# Designing a minibinder against a ferric uptake regulator family protein

The target, a ferric uptake regulator family protein from Alteromonadaceae: MNTMDARDFIQIAKNICEKTGSRLTETRQHMLEVLFTVETPKSAYELTDDYNRLVNSPIMAMSVYRILNFLASIRLVHHLHSINKYIICKHPIGRSEDQVPLFLICTSCQQIEEVAIAADLIYALSDHAESRGFISAGSQIELNSLCKKCQSNIHQHSPGDFNGQNPTNK

The starting design, an 80-residue minibinder: MSLKEKILKEILKYIPNLDKDGIQGVKDLYLYIDEGASPEDVERFFLEIVKDEFGDFKGSPEELAKFIKEEYKKEKEKNQ

A model of the two together, with the target as the first chain:
């Protein structure tokens, strides 16, 4: 879902920063621009390399972590904790307070699908965790998945290839 | 006075009223020190955050960064 160009996204980011009492500084804007060019999640180290290659003013990895943490705190960027990677938010203004993000992470190609789901599902998961003595603090759900494209590759190489050889075929 | 208090006091001479971004910058600097970064890396990191995070900076960022580096060197030698 990339119906918005980078200039429109940057303007939205400026507005969000102003509303939260922050500034979209030059480095924050450059990081968003870098993230807008990538198609898969990237680690902070990969983004440091991308930033320093694409921006004339190189920065330290610690500065990249700080920028990413800020951008995640205002939900312009998503930190996918299960893989420790970052993606740009594709819907920076479209989620209500009674919804949480679900990230479907393809384990084969790392395609990400963000879905808004009812917060009641987080509460239900938290109830299960509490019944086992855990306190859950998460505000997003990440689910290892297989996208349609990679499902086609699996069917092409696995079920169709072995139907005649499967011992239980017969 | 602790190293962190010395650093903040000196920063406040240049930027008497830190905004939200400036406060976070100071916190991130403290974290980097706590993680054991070298004095030279702390100096460079501060220069990077002052360039973009501290709005109305009056004075020499390089002199403040050098002050931070030298105070951190002193504390590492004295305490460790």
């Amino acid at each position: 879902m990339n119906t918005m160009d980078a200039r429109d996204f940057i303007q939205i980011a400026k507005n969000i920063c102003e509303k939260t009492g922050s500034r979209l500084t030059e480095t924050r804007q450059h990081m968003l621009e870098v993230l807008f060019t990538v198609e898969t999640p990237k680690s902070a180290y990969e983004l440091t390399d991308d930033y320093n290659r694409l921006v004339n003013s190189p920065i330290m990895a610690m500065s990249v972590y700080r920028i990413l943490n800020f951008l995640a705190s205002i939900r312009l960027v998503h930190h996918l904790h299960s893989i420790n990677k970052y993606i740009i938010c594709k819907h920076p203004i479209g989620r209500s307070e009674d919804q949480v993000p679900l990230f479907l992470i393809c384990t084969s190609c790392q395609q990400i699908e963000e879905v808004a789901i009812a917060a009641d599902l987080i509460y239900a998961l938290s109830d299960h965790a509490e019944s086992r003595g855990f306190i859950s603090a998460g505000s997003q759900i990440e689910l290892n998945s297989l996208c349609k494209k990679c499902q086609s590759n699996i069917h092409q190489h696995s079920p169709g290839d072995f139907n005649g050889q499967n011992p239980t075929n017969k | 006075m602790s190293l962190k208090e010395k650093i903040l006091k000196e920063i406040l001479k240049y930027i008497p009223n830190l905004d939200k971004d400036g406060i976070q910058g100071v916190k991130d600097l403290y974290l980097y020190i706590d993680e054991g970064a070298s004095p030279e890396d702390v100096e460079r990191f501060f220069l990077e955050i002052v360039k973009d995070e501290f709005g109305d900076f009056k004075g020499s960022p390089e002199e403040l960064a050098k002050f931070i580096k030298e105070e951190y060197k002193k504390e590492k030698e004295k305490n460790q």

The site has two main parts. One stretch of the target runs from Thr20 to Arg28 and offers hydroxyl groups and positive charges. The other runs from Pro58 to Phe70, with hydrophobic Ile59 and Met60 on a loop, followed by Met62, Ser63 and Arg66 on a helix. The binder lays its second and third helices across this surface.

Each round makes one mutation in the working design, the best binder found so far. All structures are modeled, and the effects on binding are estimates that no experiment has tested.

Round 1. Glu48Ala removes a carboxylate from the binder's third helix. The glutamate rests against target Ile59 and Met60 and hydrogen bonds to Ser63 and the Met60 backbone. If this mutation is made, the binder is predicted to bind far worse. No reliable bound arrangement emerges, probably because a methyl group can replace neither the hydrogen bonds nor the reach of glutamate. Glu48 stays.

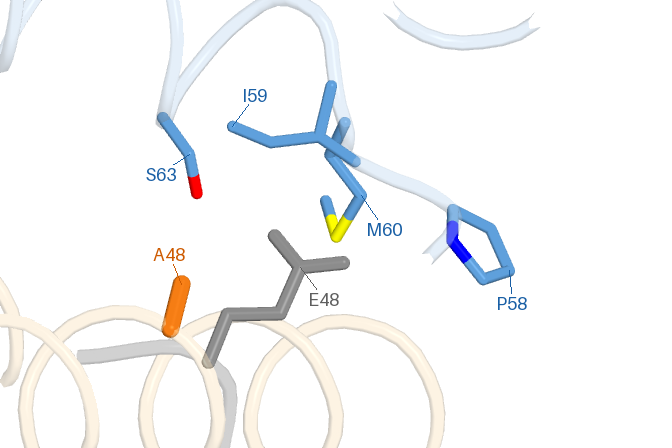
Glu48Ala, with the binder's old side chain in gray, its new one in orange, and target Pro58, Ile59, Met60 and Ser63 in blue. The close-ups each come from a single predicted structure, whose polar contacts are dashed; a bond that most other predictions lack is treated as absent in the text.

Round 2. Phe54Gln changes a binder loop residue that only grazes target Arg23. The computed binding of this variant is stronger than that of the working design. Glutamine settles against Arg23, and a flexible polar side chain may suit this charged neighbor better than a ring that makes little contact. Gln54 is carried forward.

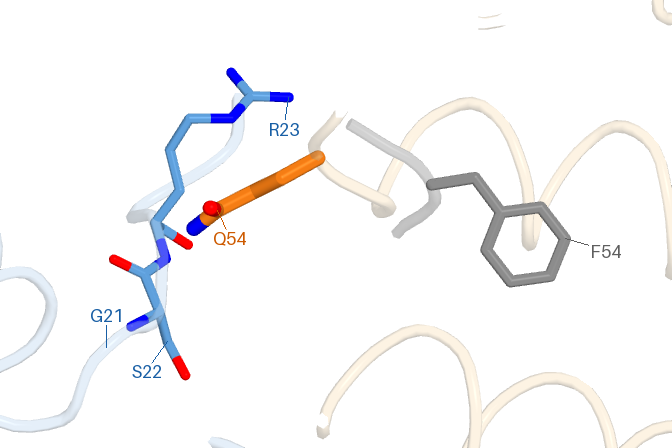
Phe54Gln near target Gly21, Ser22 and Arg23, with the old binder laid onto the new pose.

Round 3. Consider Asp21Gln in the binder's second helix, where aspartate hydrogen bonds to target Ser22 and forms a salt bridge with Arg28. Predicted affinity is neither clearly raised nor lowered. Glutamine only brushes target Ser22, Arg28 and Phe70, while binder Lys51 gains contact with target Thr27. The lost bonds may be worth little, or the new contact may offset them. Asp21 stays.

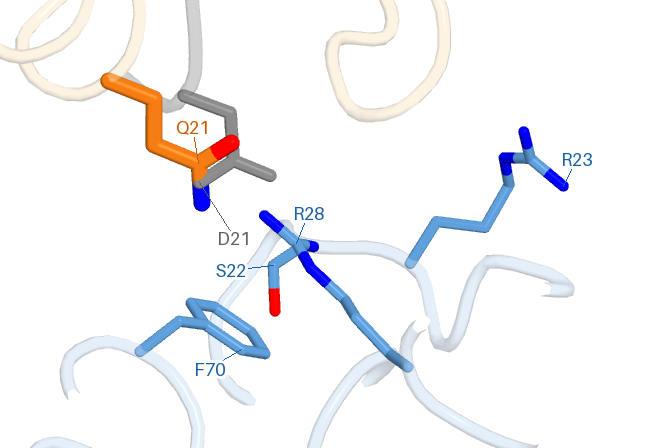
Asp21Gln with target Ser22, Arg23, Arg28 and Phe70.

Round 4. Tyr32Leu replaces a ring on the binder's second helix that lies against target Met60 and Met62. Modeled binding after this mutation is worse than that of the working design. Leucine reaches only Met62, although binder Leu31 now touches that residue too and binder Arg44 bonds to the target's Pro58 backbone. Aromatic rings pair well with methionine, and tyrosine's advantage is probably that it spans both. Tyr32 stays.

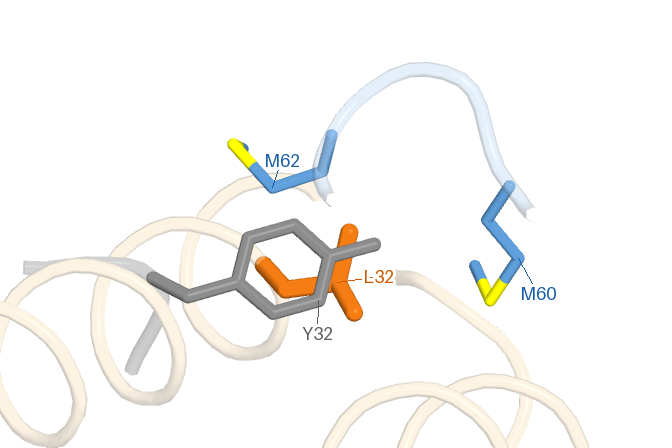
Tyr32Leu with target Met60 and Met62.

Round 5. Glu48Arg lengthens the binder side chain that bonds to target Ser63 and the Met60 backbone, and reverses its charge. The predicted verdict is strongly detrimental. The binder has no dependable placement on the target. A likely reason is that a backbone NH needs a hydrogen bond acceptor, whereas arginine's side chain offers donors. The mutation is dropped.

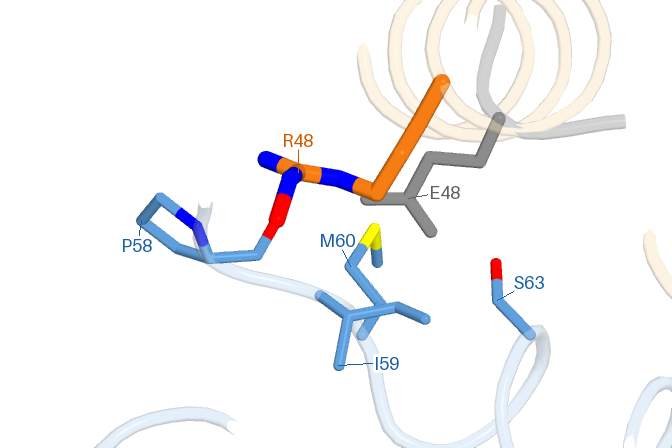
Glu48Arg with target Pro58, Ile59, Met60 and Ser63.

Round 6. Phe45Ile alters a residue on the binder's third helix that nestles among target Met60, Met62 and Arg66. With this mutation, the binder is expected to bind far worse. Isoleucine keeps only Met60; binder Tyr32 also loses target Met60, and binder Gln54 loses target Arg23. A side chain that branches next to the backbone may fit poorly here and fail to reach Met62. Phe45 stays.

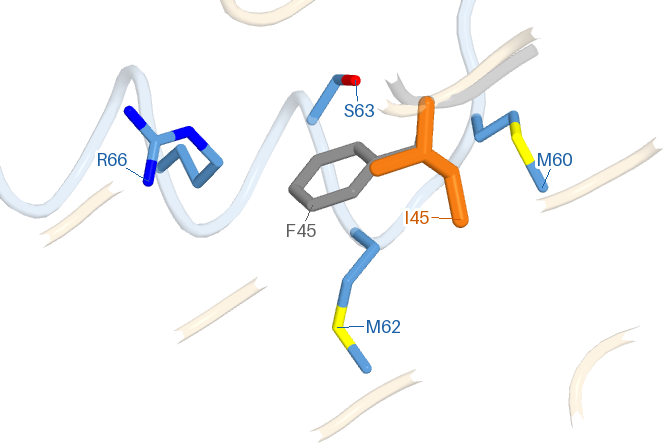
Phe45Ile with target Met60, Met62, Ser63 and Arg66.

Round 7. Glu48Thr puts a short hydroxyl-bearing residue in place of the binder glutamate that reaches target Ile59, Met60 and Ser63. This variant's predicted binding is much weaker than that of the working design. Again no trustworthy complex emerges. Polarity alone seems insufficient, since threonine can hydrogen bond but lacks glutamate's length and charge. Glu48 is retained.

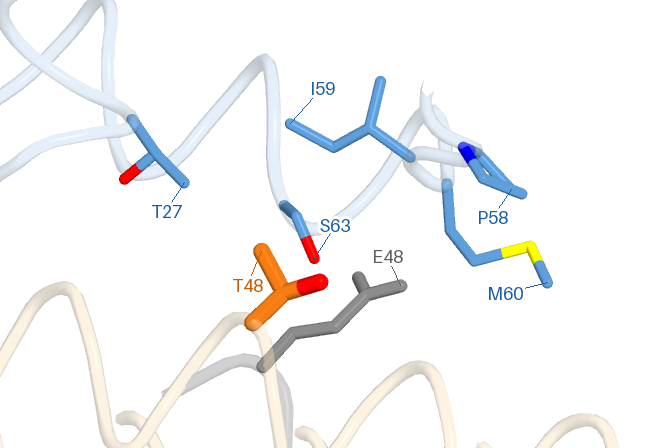
Glu48Thr with target Thr27, Pro58, Ile59, Met60 and Ser63.

Round 8. Consider Arg44Gln on the binder's third helix, where arginine leans on target Met60. Relative to the working design, predicted affinity is raised. Glutamine keeps the Met60 contact, and binder Asp52 gains a hydrogen bond to the target's Thr27 backbone, though binder Gln54 slips off target Arg23. Shedding a positive charge may help against a site rich in arginine. Gln44 is carried forward.

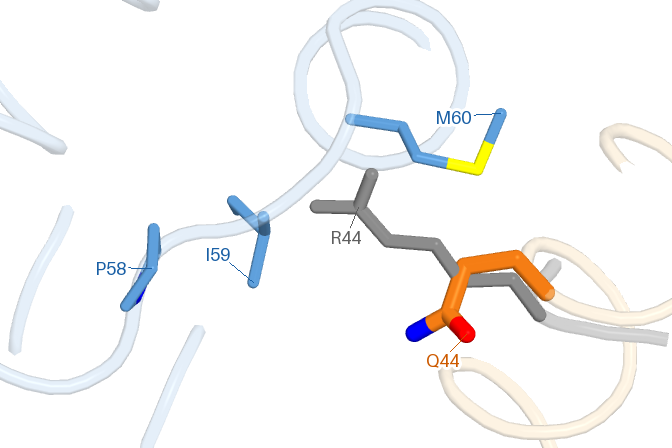
Arg44Gln with target Pro58, Ile59 and Met60.

Round 9. Asp21Tyr replaces a binder aspartate that now pairs with target Arg28 and bonds through its own backbone to target Arg66. Computed binding after the mutation is worse than that of the working design. The ring lies against target Ser22 and Phe70, while binder Phe45 loses target Ser63 and binder Asp52 loosens its hold on target Thr27. Because glutamine gives up the same salt bridge without evident cost, tyrosine's bulk is the likelier problem. Asp21 stays.

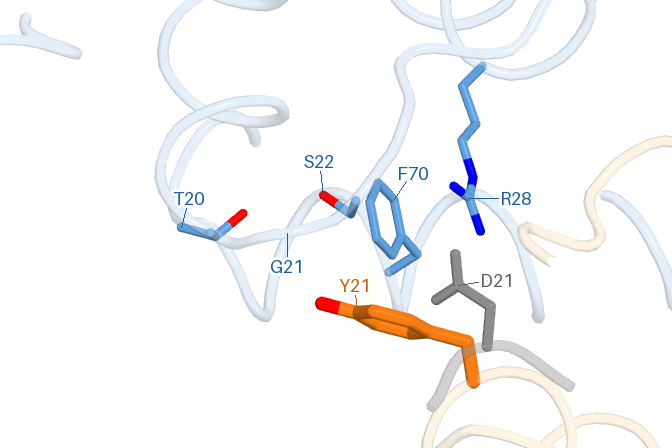
Asp21Tyr with target Thr20, Gly21, Ser22, Arg28 and Phe70.

Round 10. Tyr32Val puts a small branched residue where the binder's ring covers target Met60 and Met62. The computed verdict is severely detrimental. Valine touches only Met62. Some contacts appear elsewhere, but binder Asp21 loses its bridge to target Arg28, and binder Asp52 loses contacts with target Thr27. As with leucine, failure to span the methionines probably matters, and valine is shorter still and less suited to a helix. Tyr32 is retained.

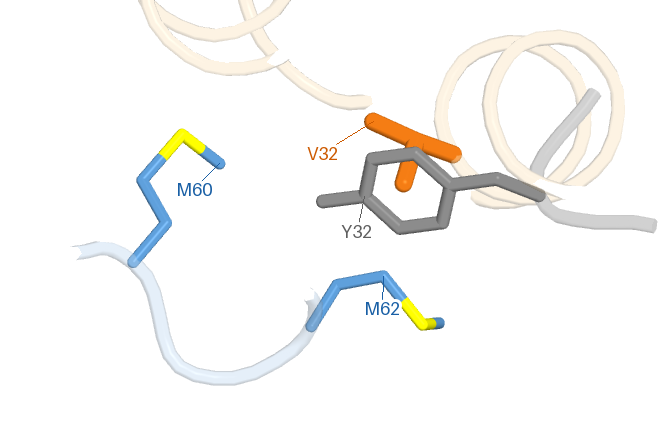
Tyr32Val with target Met60 and Met62.

Round 11. Asp28Tyr removes a salt bridge between the binder's second helix and target Arg66. If it is made, the binder is predicted to bind about equally well. Tyrosine lies along Arg66 and hydrogen bonds to target Asn69, while contacts made by the binder's third helix rearrange. The gains and losses appear to cancel, and the working design keeps Asp28.

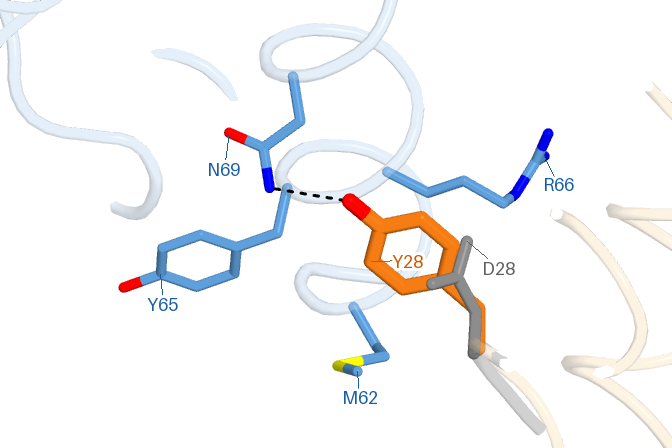
Asp28Tyr with target Met62, Tyr65, Arg66 and Asn69.

Round 12. Glu53Tyr changes a residue on the binder's third helix that forms a salt bridge with target Arg66 and bonds through its backbone to target Arg23. This variant's modeled binding is weaker than that of the working design. Tyrosine merely skims Arg23, and binder Asp52 loses contacts with target Thr27. The Thr27 losses also occur in round 11, so the likelier cost is giving up the bonds of Glu53 with little in return. Glu53 stays.

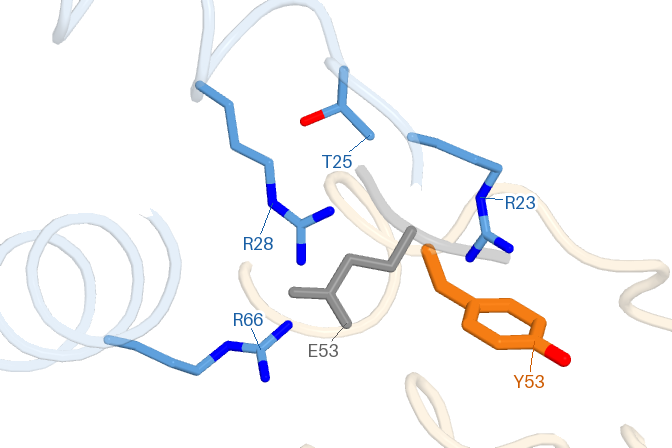
Glu53Tyr with target Arg23, Thr25, Arg28 and Arg66.

Round 13. Consider Gly25Tyr, at a point on the binder's second helix that scarcely meets target Arg66. Expected affinity is sharply lowered. Tyrosine presses on Arg66 and binder Asp19 gains a salt bridge to target Arg23, but binder Phe45 loses target Met60. Glycine may leave room that Arg66 needs, in which case the added contact amounts to crowding. Gly25 stays.

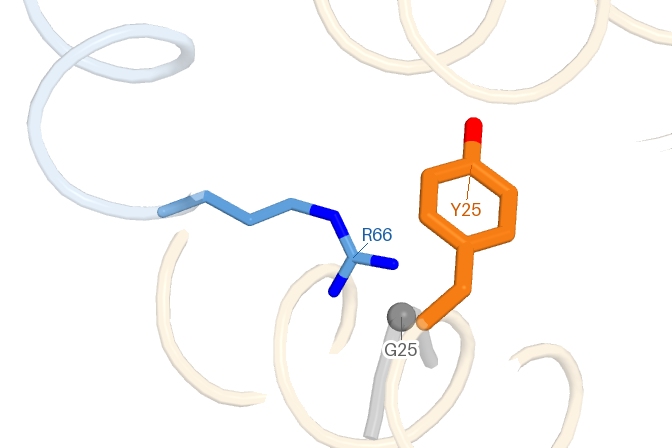
Gly25Tyr with target Arg66.

Round 14. Gly55Pro changes a binder loop residue with no lasting target contact. Predicted binding after this mutation is better than that of the working design. Proline rests against target Arg23. Its ring also restricts the backbone, which may reduce the cost of ordering the loop on binding. Pro55 is carried forward.

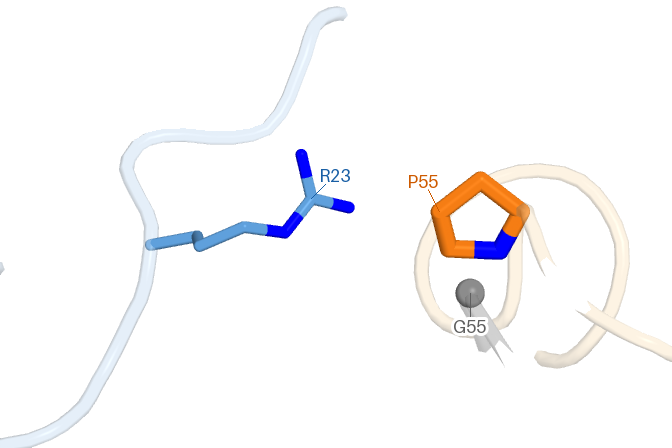
Gly55Pro with target Arg23.

Round 15. Asp41Asn neutralizes a residue on the binder's third helix that sits against target Met60. The mutation is predicted to be inconsequential. Asparagine is similar in size and keeps the contact, which suggests that charge matters little here. The working design keeps Asp41.

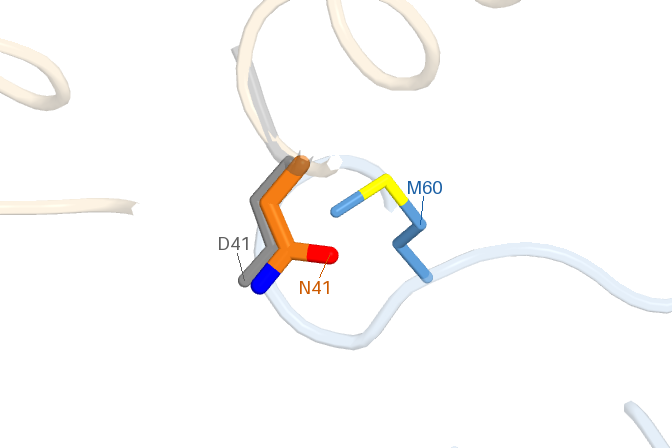
Asp41Asn with target Met60.

Round 16. Glu48Lys puts a long, positive side chain where the binder's glutamate lies along target Ile59 and bonds to Ser63 and the Met60 backbone. If it is made, the binder is expected to bind far worse. Lysine only grazes target Thr27 and Ser63. Binder Gln44 and Phe45 both lose target Met60, and binder Asp52 loses its bond to target Thr25. Length without an acceptor apparently cannot hold this region in place, and Glu48 stays.

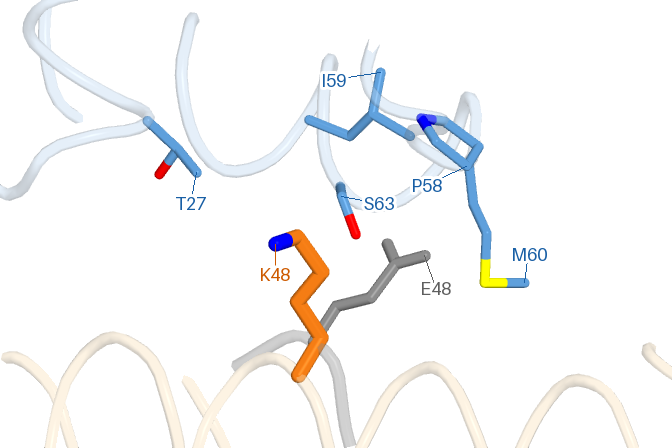
Glu48Lys with target Thr27, Pro58, Ile59, Met60 and Ser63.

Round 17. Gln44Leu makes a binder residue that touches target Met60 hydrophobic. This variant's computed binding is on par with that of the working design. Leucine keeps that contact, while binder Lys20 loses its bond to the target's Thr20 backbone. The tie suggests that the gain in round 8 comes from removing arginine and does not require an amide. Gln44 stays.

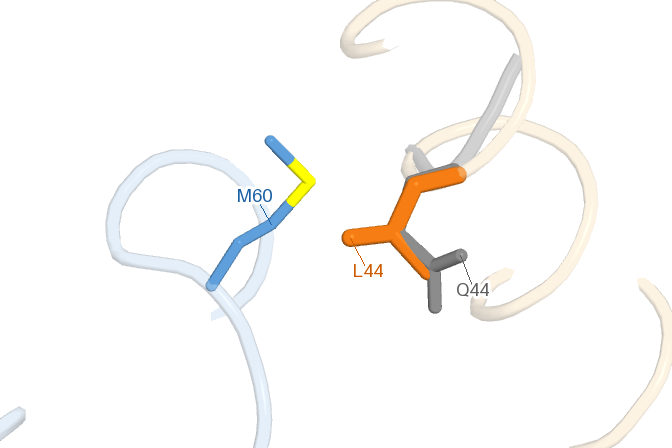
Gln44Leu with target Met60.

Round 18. Consider Phe45Leu, where the binder's ring now contacts target Met60, Met62, Ser63 and Arg66. Predicted affinity is essentially unchanged. Leucine keeps both methionines and gives up the others. Binder Asp28 gains packing against target Arg66, while binder Asp21 loses its backbone bond to it. Comparison with isoleucine suggests that shape and reach to Met62 matter more than aromaticity. Phe45 stays.

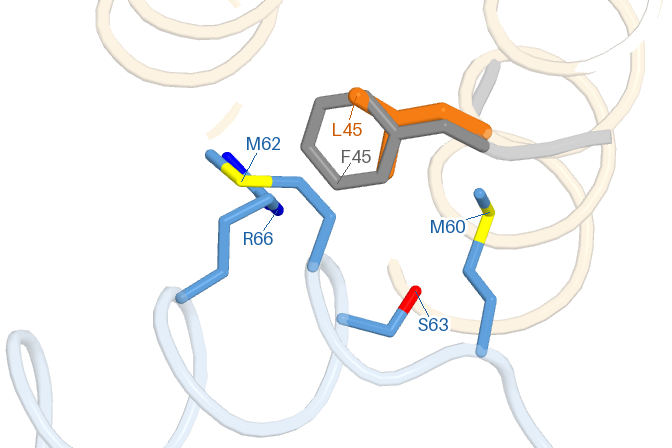
Phe45Leu with target Met60, Met62, Ser63 and Arg66.

The best design overall carries Phe54Gln, Arg44Gln and Gly55Pro. It is predicted to bind far better than the starting design, and its interface is modeled with confidence.

Its sequence: MSLKEKILKEILKYIPNLDKDGIQGVKDLYLYIDEGASPEDVEQFFLEIVKDEQPDFKGSPEELAKFIKEEYKKEKEKNQ

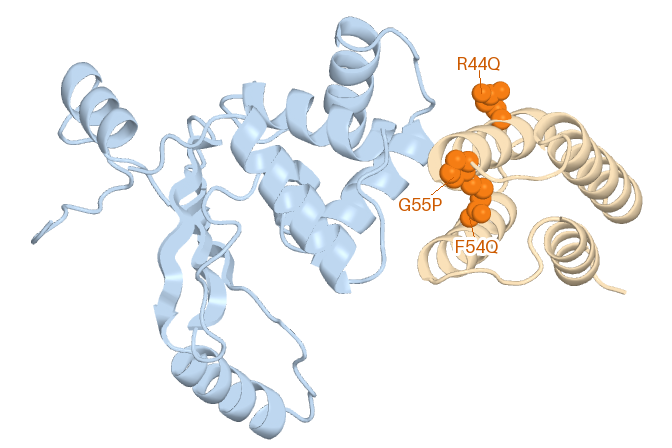
The whole final complex, with the target in pale blue, the binder in pale orange, and the side chains that differ from the start as orange spheres.

What does this target want from a binder? The predictions favor, above all, glutamate at binder position 48, where it can bond to target Ser63 and the Met60 backbone. Around it they favor hydrophobic side chains that span target Met60 and Met62: tyrosine at binder position 32, and phenylalanine or leucine at 45. Toward target Arg66 they favor glutamate at binder position 53 and the space left by glycine at 25.

At the edges, the predictions favor an uncharged glutamine or leucine at binder position 44, with glutamine at 54 and proline at 55 in the loop beside target Arg23. The binder's aspartates at 21, 28 and 41 are more negotiable, tolerating glutamine, tyrosine and asparagine respectively. The binder changes to avoid, on these predictions, are short or positive residues at 48, smaller aliphatic residues at 32, isoleucine at 45, and a bulky tyrosine at 21, 25 or 53.